Scientist: Let's begin with the target, a DUF473 domain-containing protein from Methanocella, and the 78-residue minibinder set against it.

Target: MRLVALTGLSRDALNELSRRRVRTFEFHSANNVLAFSELSAGDRVFLVDASPSDLAPGLCGCIATIKAFDTRMQHVFFSSPGQSEEVESMSARAQLSFYSLGKIKSIERVGLYEPIHVEVIEVTYCEAR

Starting binder: PPNKPVSEMSLAEIAALIRSFKPRMRRFPEAVLNGPDESLANFFLELFSGVPLTKAQRRAVRRDVKKLIREIRRELRQ

Computed backbone of the complex, before any changes:
């Protein structure tokens, strides 16, 4: 199945989703937030703990259904040694329902500033390669 | 779709890229579209800044995003 990829998630968050079946996620990276411009409640997405550049066939993640989401402006804090910055930017908050584990079969990258699509297959287990 | 980063674009190419986002920006929630122009400009600056941008490039992004947002707001009021 062909899904929009949401990237950079923690493995612990993905494990919690599969165990608890429903979890609310907050997305702050511009790449993930932009993906929500293509999405609606009821759509399925692929969640993975790799960065956009590290996506590769064989990576395992979660297929989830969007139950609800909202996009809003939110303060984002950047910290560095001796400096901190506060910037207001767009974020997305989504309630996701676990559907299945999935494995990436292929990756479609239309452009540098476009949502990434993946062809995934459902799997019962995620094994080390 | 562009196959080079904004850091490598001319100001004209930046303007064209930003205009290509118009259909997707029209789908943003009304609360976002009617929010502060600077906040949407910051979103696009984050999206485009995988490689750091020059002052001129950053200024162009801010200007062109704000221009596009105002255009979308005008059209949605019709």
């Amino acid at each position: 199945m062909r899904l929009v990829a949401l990237t950079g998630l923690s493995r612990d968050a993905l494990n919690e989703l599969s165990r608890r079946r429903v979890r609310t996620f907050e997305f702050h990276s511009a790449n993930n937030v932009l993906a929500f411009s293509e999405l609606s409640a009821g759509d399925r997405v692929f969640l993975v703990d790799a960065s956009p550049s590290d996506l590769a066939p064989g990576l395992c993640g979660c297929i989830a259904t969007i139950k609800a989401f909202d996009t809003r402006m939110q303060h984002v804090f950047f910290s560095s040694p001796g400096q901190s910055e506060e910037v207001e930017s767009m974020s997305a908050r989504a309630q996701l329902s676990f559907y299945s584990l999935g494995k990436i079969k292929s990756i479609e990258r239309v452009g540098l500033y476009e949502p990434i699509h993946v062809e995934v297959i459902e799997v019962t287990y995620c094994e080390a390669r | 779709p562009p196959n080079k980063p904004v850091s490598e674009m001319s100001l004209a190419e930046i303007a064209a890229l930003i205009r290509s986002f118009k259909p997707r920006m029209r789908r943003f929630p009304e609360a976002v579209l009617n929010g502060p122009d600077e906040s949407l400009a910051n979103f696009f600056l984050e999206l485009f800044s995988g490689v750091p941008l020059t002052k001129a490039q950053r200024r162009a992004v801010r200007r062109d995003v704000k221009k596009l947002i105002r255009e979308i707001r005008r059209e949605l009021r019709q």

How does this design sit?

Colleague: Its third helix does much of the work. Binder Phe43 and Leu47 fill a greasy patch around the target's Ala30, Val33, Leu34 and Met90, while binder Ser39 and Asn42 hydrogen-bond at the target's Glu88. On helix 1, binder Arg24 pairs with the target's Glu114, and Arg27 holds the backbone of Ser37. The N-terminal loop and binder Leu17 and Phe48 gather around the target's Tyr113. All of this, structures and rankings alike, is computed, and nothing here has been measured at the bench.

Scientist: So each round starts from the current lead, and its mutations are kept only if the new version ranks higher. The first round pairs Pro1→Val, at the N-terminus, with Phe43→Arg, on helix 3. What happens?

Colleague: It ranks far lower, so the starting design stays the current lead. Phe43 sits among the target's Ala30, Val33, Leu34 and Met90; with Arg43 the model finds no reliable placement for either changed residue. A likely reason is that a charged side chain is poorly suited to that nonpolar patch, though Pro1→Val changes too.

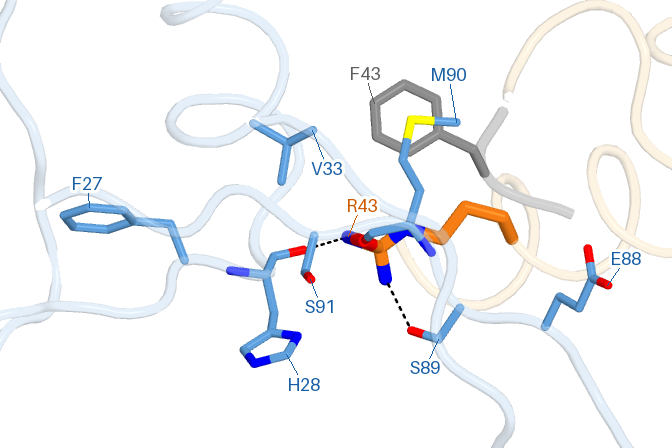
Close-up of Phe43→Arg, with the old side chain in gray, the new one in orange and target residues including Val33, Glu88 and Met90 in blue. In every panel, a dashed line is a polar contact in that particular model; a bond that most other predictions lack is treated as absent in the text.

Scientist: The second round puts three mutations on helix 3: Leu40→Lys, Phe43→Tyr and Phe48→Ala.

Colleague: The calculation disfavors the set. Tyr43 keeps the target's Ala30, Val33 and Met90 but loses Leu34, and Ala48 has only slight contact with Tyr113, where Phe48 rested firmly. Lys40 touches little, as Leu40 did. The smaller side chain at 48 probably leaves Tyr113 less covered, but the three changes can't be separated.

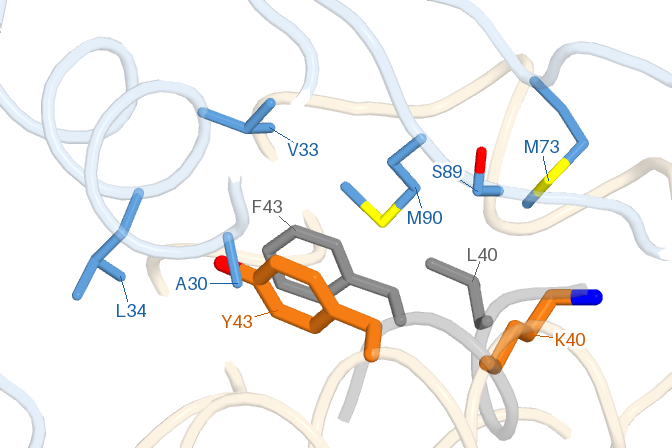
Close-up of Phe43→Tyr and Leu40→Lys beside the target's Ala30, Val33, Leu34, Met73 and Met90.

Scientist: Next come Arg27→Glu at the end of helix 1, Pro29→Gly at the start of helix 2, and Leu40→Ile on helix 3.

Colleague: The predicted effect is strongly negative. Arg27's hydrogen bond to the backbone of the target's Ser37 and Pro29's contact with Thr71 both go, and none of the new residues is placed reliably. Glu27 reverses the charge of Arg27, so it may be a poor substitute there, but this round doesn't isolate it.

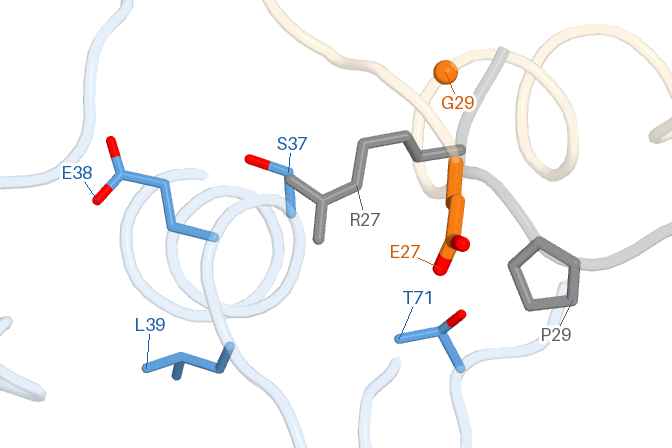
Close-up of Arg27→Glu and Pro29→Gly near the target's Ser37, Glu38, Leu39 and Thr71.

Scientist: Then a single mutation, Pro52→Arg, in a loop.

Colleague: The predicted effect is essentially neutral, and the mutation isn't kept. Neither Pro52 nor Arg52 has a lasting contact with the target, so the new charge probably has nothing there to work on.

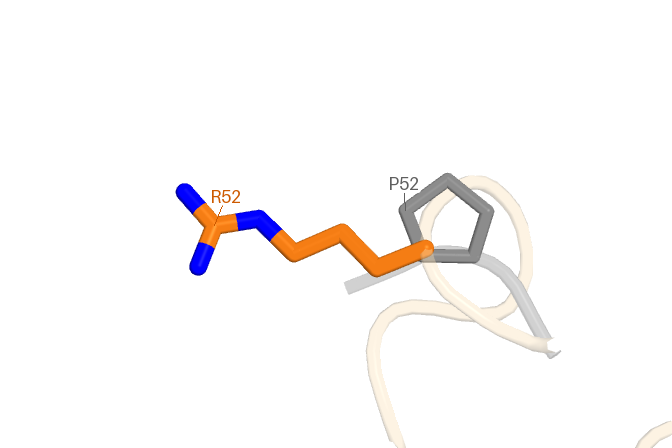
Close-up of Pro52→Arg, with no target residue close enough to be drawn.

Scientist: Another single mutation: Gly35→Ser, in the loop before helix 3.

Colleague: This one ranks far higher and becomes the current lead. Gly35 touches nothing on the target, whereas Ser35 rests against Met73. Binder Val32 gives up its own contact with Met73, and the backbone of binder Pro2 gains a hydrogen bond with that of Leu112. Glycine has no side chain to offer, so the small one serine adds is a plausible source of the gain.

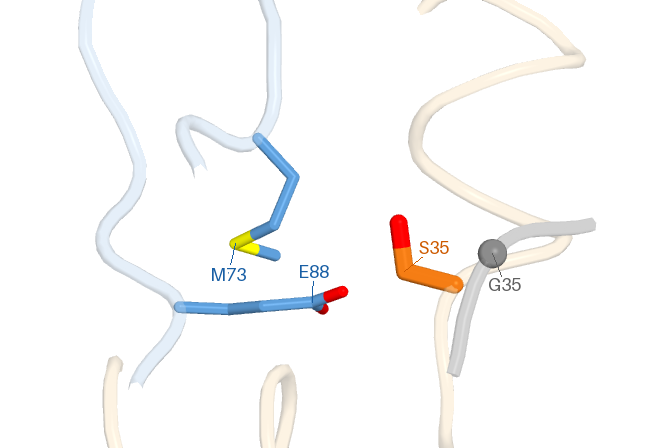
Close-up of Gly35→Ser beside the target's Met73 and Glu88.

Scientist: With Ser35 in place, the next round tries Asn3→His in the N-terminal loop and Leu17→Ile on helix 1.

Colleague: The modelled interface deteriorates badly. His3 gains a hydrogen bond to the backbone of the target's Val110 and touches Gly111, but its neighbors pay: Pro1 loses Val110, Pro2 its backbone hydrogen bond with Leu112, and Pro5 its contact with Leu112. Ile17 still rests on Tyr113. The bulkier His3 may be displacing the loop, though Leu17→Ile could contribute.

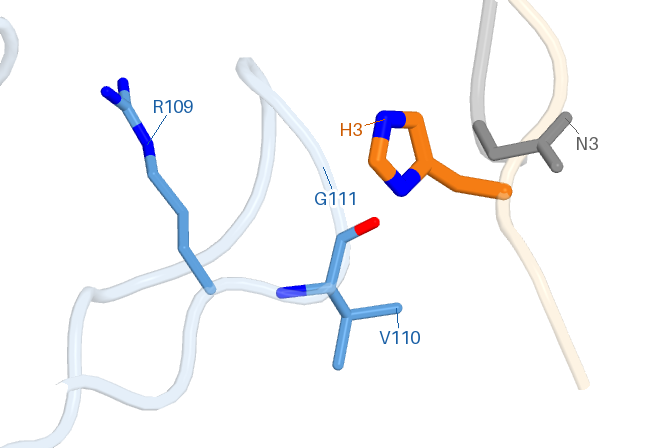
Close-up of Asn3→His near the target's Arg109, Val110 and Gly111.

Scientist: Now Phe21→Tyr on helix 1, together with Ala56→Ser on helix 4.

Colleague: The pair is favored by the calculation, and both mutations join the current lead. Tyr21 keeps Phe21's contact with the target's Leu34 and adds a hydrogen bond to the backbone of Tyr113, taking over from Arg24, which loses its own. Position 56 touches nothing before or after. Tyrosine's hydroxyl, absent from phenylalanine, is the likelier contributor, but the pair isn't split.

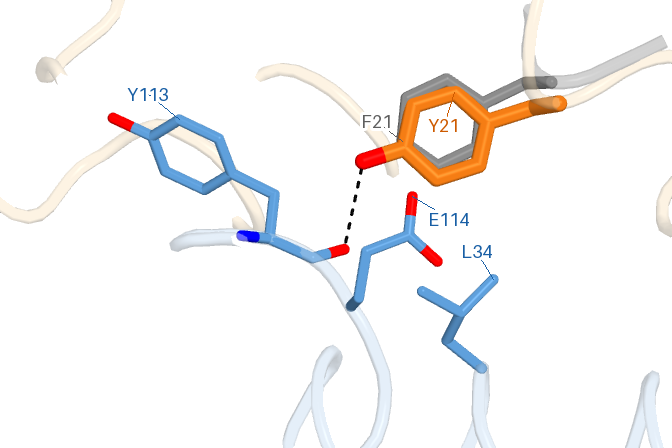
Close-up of Phe21→Tyr beside the target's Leu34, Tyr113 and Glu114.

Scientist: The following round has Leu17→Phe on helix 1, Ala31→Val on helix 2 and Pro36→Lys in the loop after it.

Colleague: That version ranks far lower. Val31 does reach the target's Thr71, Arg72 and Met90, where Ala31 touched nothing, and Lys36 adds a backbone hydrogen bond to Glu88. Against that, Tyr21 loses its hydrogen bond to Tyr113, Arg27 its contact with Glu38, and Pro29 its contact with Thr71. Those losses may outweigh the gains; which mutation causes them is unclear.

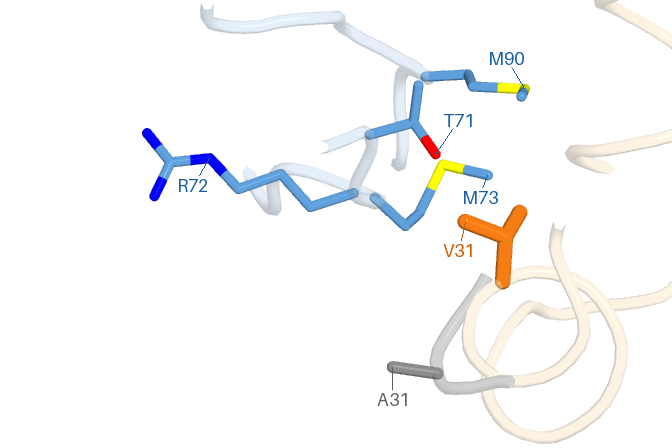
Close-up of Ala31→Val beside the target's Thr71, Arg72, Met73 and Met90.

Scientist: Back to the current lead, then, for Leu17→Ile and Arg27→Leu, both on helix 1.

Colleague: A large negative effect is predicted. Arg27 now hydrogen-bonds to Ser40 and to the backbone of the target's Ser37 and Leu39, and lies against Glu38. Leu27 keeps only a slight touch on Ser37, while Ile17 stays against Tyr113. Leucine can't form those side-chain hydrogen bonds, which probably matters, although position 17 changes as well.

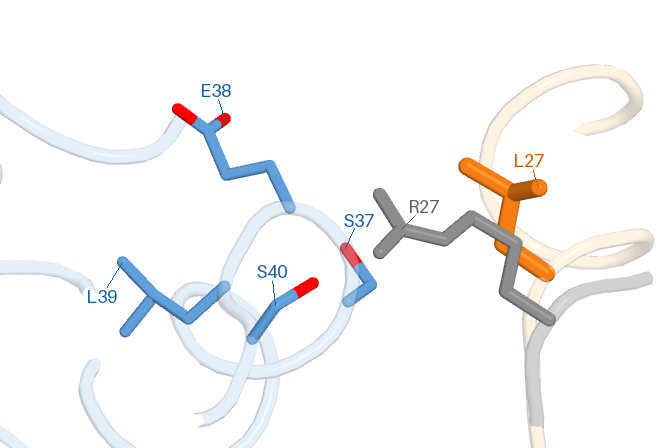
Close-up of Arg27→Leu near the target's Ser37, Glu38, Leu39 and Ser40.

Scientist: What about Val6→Glu in the N-terminal loop with Ser39→Asp on helix 3?

Colleague: The calculation strongly disfavors it. Val6 loses its backbone hydrogen bond to the target's Tyr113 and its contact there. Asp39 stays beside Met73 and Glu88, but Ser39's hydrogen bond to Glu88 gives way to two negative charges side by side. Repulsion there is a reasonable inference, with the loss at position 6 as a second candidate.

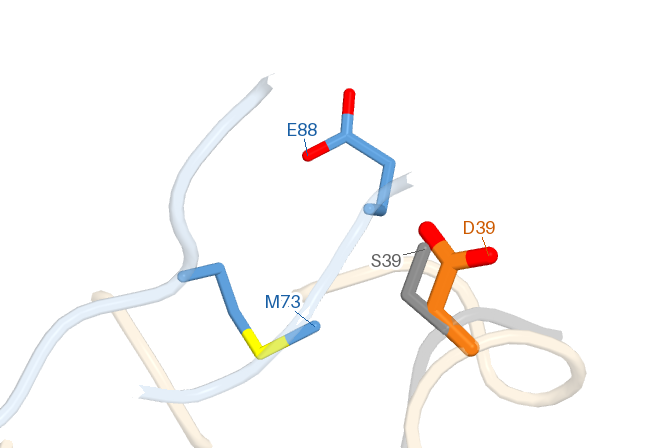
Close-up of Ser39→Asp beside the target's Met73 and Glu88.

Scientist: Next, Pro2→Ser in the loop, with Leu17→His and Tyr21→Lys on helix 1.

Colleague: The modelled interface again deteriorates sharply, and no changed residue finds a dependable position. What goes missing is Leu17's contact with the target's Tyr113 and Tyr21's hold on Leu34 and the Tyr113 backbone. Lysine lacks tyrosine's aromatic ring, which may count against it, but three mutations share this result.

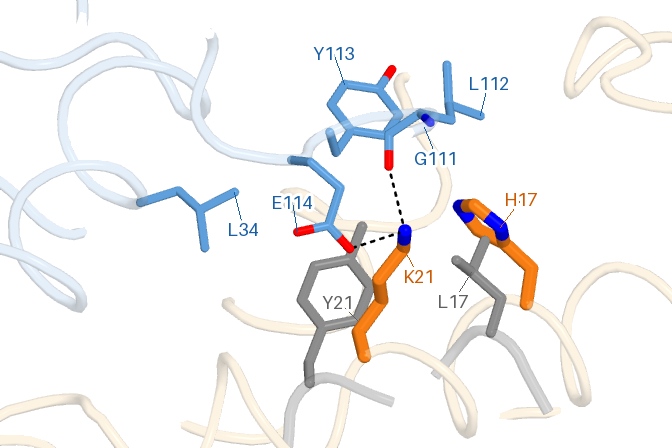
Close-up of Tyr21→Lys and Leu17→His near the target's Leu34, Leu112, Tyr113 and Glu114.

Scientist: Then Pro29→Gly returns, this time with Phe43→Trp on helix 3.

Colleague: The pair ranks lower. Trp43 keeps all of Phe43's contacts: Ala30, Val33, Leu34 and Met90. Gly29 loses the target's Thr71, and nearby Val32 lets go of Thr71, Arg72 and Met90. Having no side chain, glycine probably covers this edge less well, yet tryptophan's extra bulk can't be ruled out.

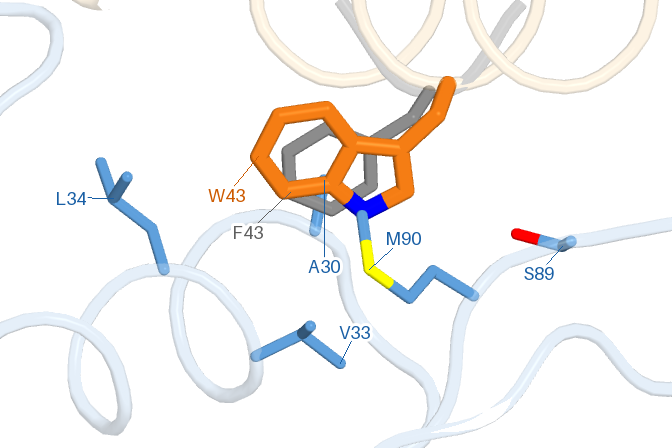
Close-up of Phe43→Trp beside the target's Ala30, Val33, Leu34 and Met90.

Scientist: Now Leu17→Arg on helix 1, with Glu46→Gly and Leu47→Ile on helix 3.

Colleague: It ranks far lower, with no trustworthy placement for any of the three. The current lead has Leu17 on the target's Tyr113, Glu46 on Ala30, and Leu47 across Ala30, Asn31, Leu34 and Tyr113. Putting a charge at 17 and removing a side chain at 46 both look costly, but neither is tested alone.

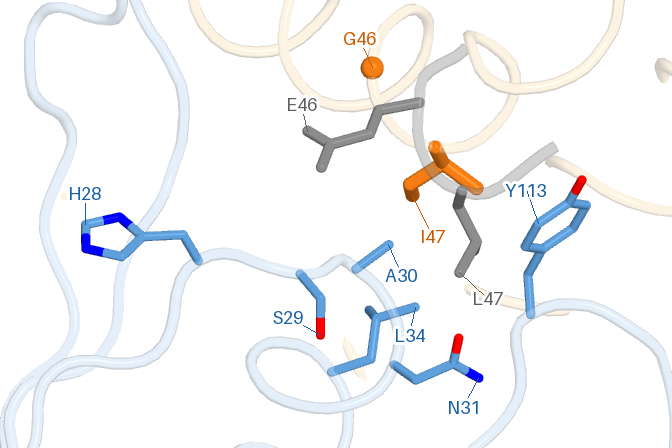
Close-up of Leu47→Ile and Glu46→Gly near the target's Ala30, Asn31, Leu34 and Tyr113.

Scientist: The same stretch of helix 3 changes again: Glu46→Tyr and Leu47→Gln.

Colleague: The predicted effect is heavily negative, despite new contacts. Tyr46 reaches the target's Phe78 and Val87 and hydrogen-bonds to Glu85; Gln47 hydrogen-bonds to the backbone of His28. But Gln47 gives up Leu34 and Tyr113, and Arg27 loses Glu38 and the Leu39 backbone. Polar glutamine is probably a weaker match for the greasy surface Leu47 covers.

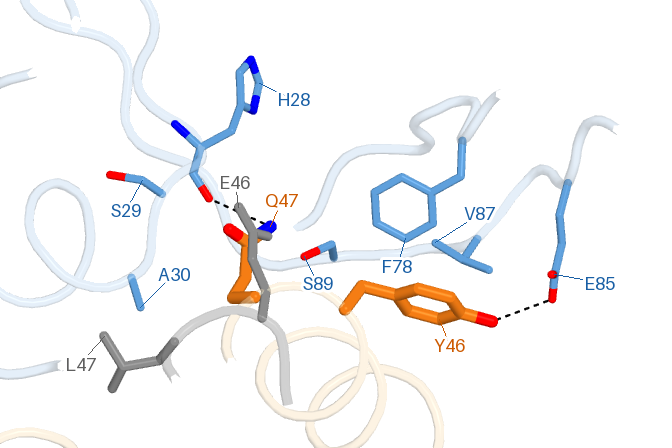
Close-up of Leu47→Gln and Glu46→Tyr near the target's His28, Ala30, Phe78, Glu85 and Val87.

Scientist: A lone mutation follows: Phe48→Trp, late in helix 3.

Colleague: Alone, it sends the design far down the ranking. Yet Trp48 rests on the target's Tyr113 just as Phe48 does, so the contacts don't explain the drop.

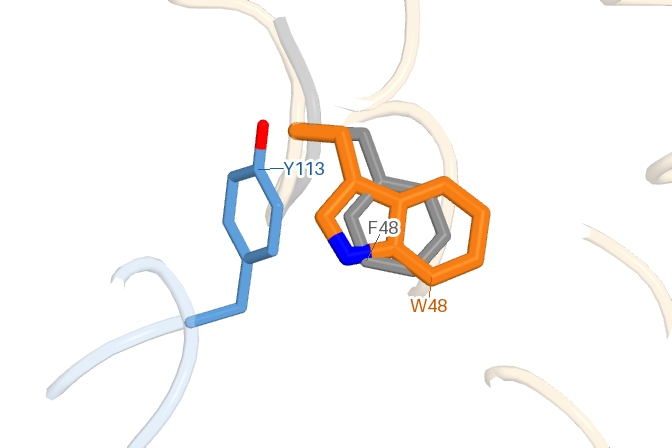
Close-up of Phe48→Trp beside the target's Tyr113.

Scientist: And Pro5→Tyr in the loop, Arg24→His on helix 1 and Leu47→Ile on helix 3?

Colleague: Strongly disfavored by the calculation. His24 still touches the target's Ser37 and gains a hydrogen bond to it, but the salt bridge from Arg24 to Glu114 is gone. Ile47 loses Asn31, while Tyr5 holds Leu112 as Pro5 did. Histidine carries a positive charge less reliably than arginine, a possible reason among three changes.

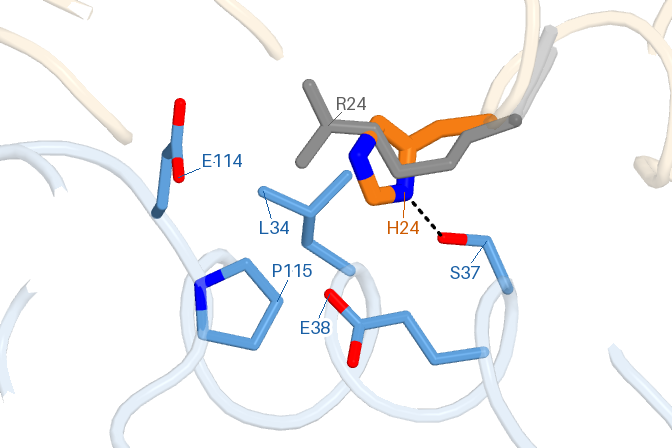
Close-up of Arg24→His near the target's Leu34, Ser37, Glu38 and Glu114.

Scientist: Helix 1 once more, with Tyr21→Lys and Arg27→Leu together.

Colleague: The modelled interface is much worse, and neither new side chain is placed with any confidence. The polar holds of Tyr21 on the Tyr113 backbone and of Arg27 around the target's Ser37 to Ser40 both vanish. Leucine can't replace arginine's hydrogen bonds, a likely part of the cost.

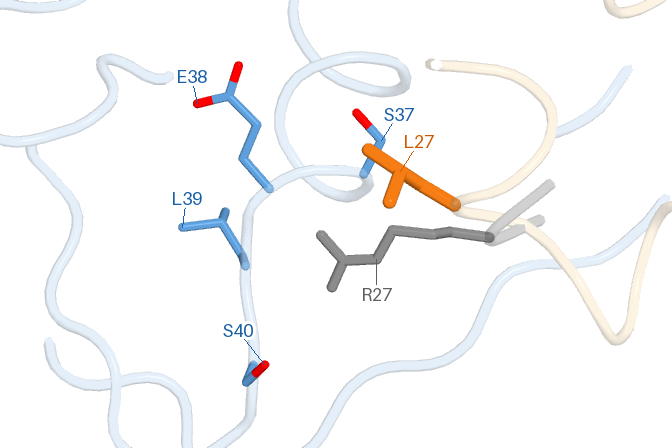
Close-up of Arg27→Leu near the target's Ser37, Glu38, Leu39 and Ser40.

Scientist: Ala31→Val also returns, now with Leu40→Phe and Phe48→Met on helix 3.

Colleague: This trio ranks higher, and all three mutations enter the current lead. Val31 reaches the target's Arg72, Met73 and Met90, Phe40 adds Met90 to Leu40's contact with Met73, and Met48 stays on Tyr113. Arg24 gains a hydrogen bond to Ser37, though Pro29 and Val32 lose Thr71. More nonpolar surface around the two methionines probably helps, but no single mutation earns the credit.

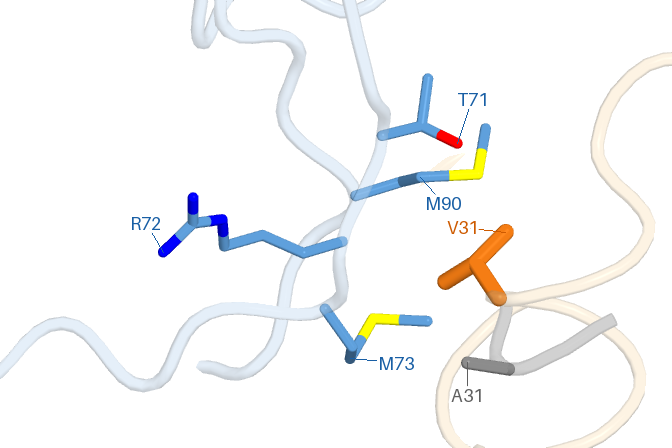
Close-up of Ala31→Val beside the target's Thr71, Arg72, Met73 and Met90.

Scientist: Last, Lys4→Phe in the N-terminal loop, on its own.

Colleague: It ranks far lower and is dropped. Lys4 has only slight contact with the target's Leu112 and Tyr113, and Phe4 scarcely meets Leu112. Tyr21 gains contact with Tyr113, while Arg27 loses its hydrogen bond to Ser40. These shifts seem too small to account for the result.

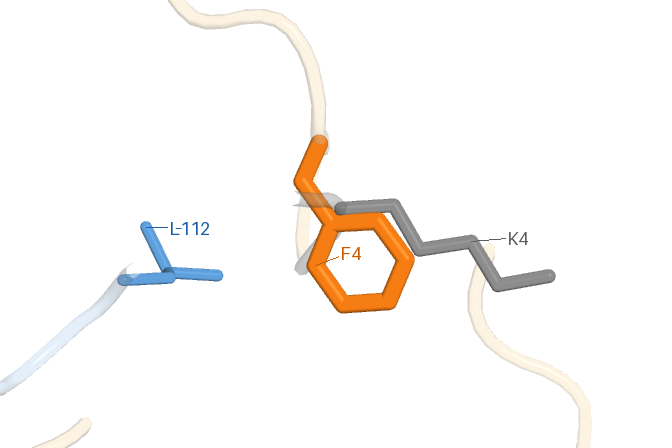
Close-up of Lys4→Phe beside the target's Leu112.

Scientist: So which design finishes on top?

Colleague: The one carrying Gly35→Ser, Phe21→Tyr, Ala56→Ser, Ala31→Val, Leu40→Phe and Phe48→Met. It is predicted to be far better than the start.

Final binder: PPNKPVSEMSLAEIAALIRSYKPRMRRFPEVVLNSPDESFANFFLELMSGVPLTKSQRRAVRRDVKKLIREIRRELRQ

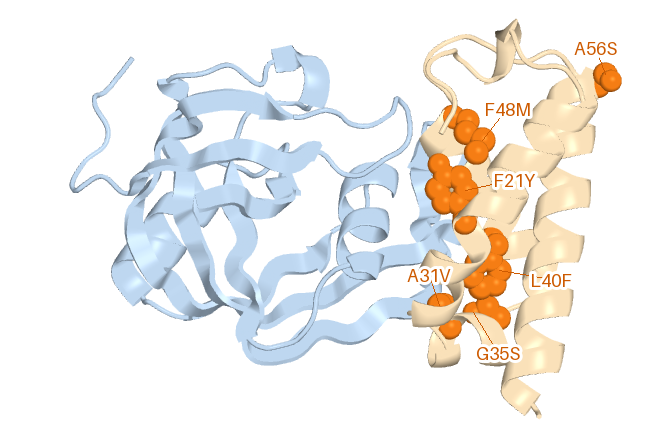
The whole final complex, with the target in pale blue, the binder in pale orange and the side chains that differ from the start as orange spheres.

Scientist: What does this target want from a binder, then?

Colleague: The predictions favor a nonpolar core on helix 3, with Phe43 and Leu47 against the target's Ala30, Val33 and Leu34. Every replacement tried at either position ranks lower, though always in company. Around Met73 and Met90 they favor Ser35, the clearest lesson because it is tested alone, and, as a group, Val31 and Phe40. Val31 also appears in a losing set, so it isn't sufficient by itself.

Helix 1 needs polar reach: Tyr21 for the Tyr113 backbone, Arg27 for Ser37 to Ser40, and Arg24 near Ser37 and the acidic Glu38. At the target's Glu88, a neutral hydrogen-bonding side chain such as Ser39 looks safer than an acid. Facing Tyr113, Leu17 and Met48 belong to the best design, and Trp48 is best avoided.

The predictions also advise against Phe4, and against glycine at 29, where both sets containing it fall. Position 52 seems free to vary, at least to arginine. Good contacts alone don't guarantee a better ranking, as Trp48 shows.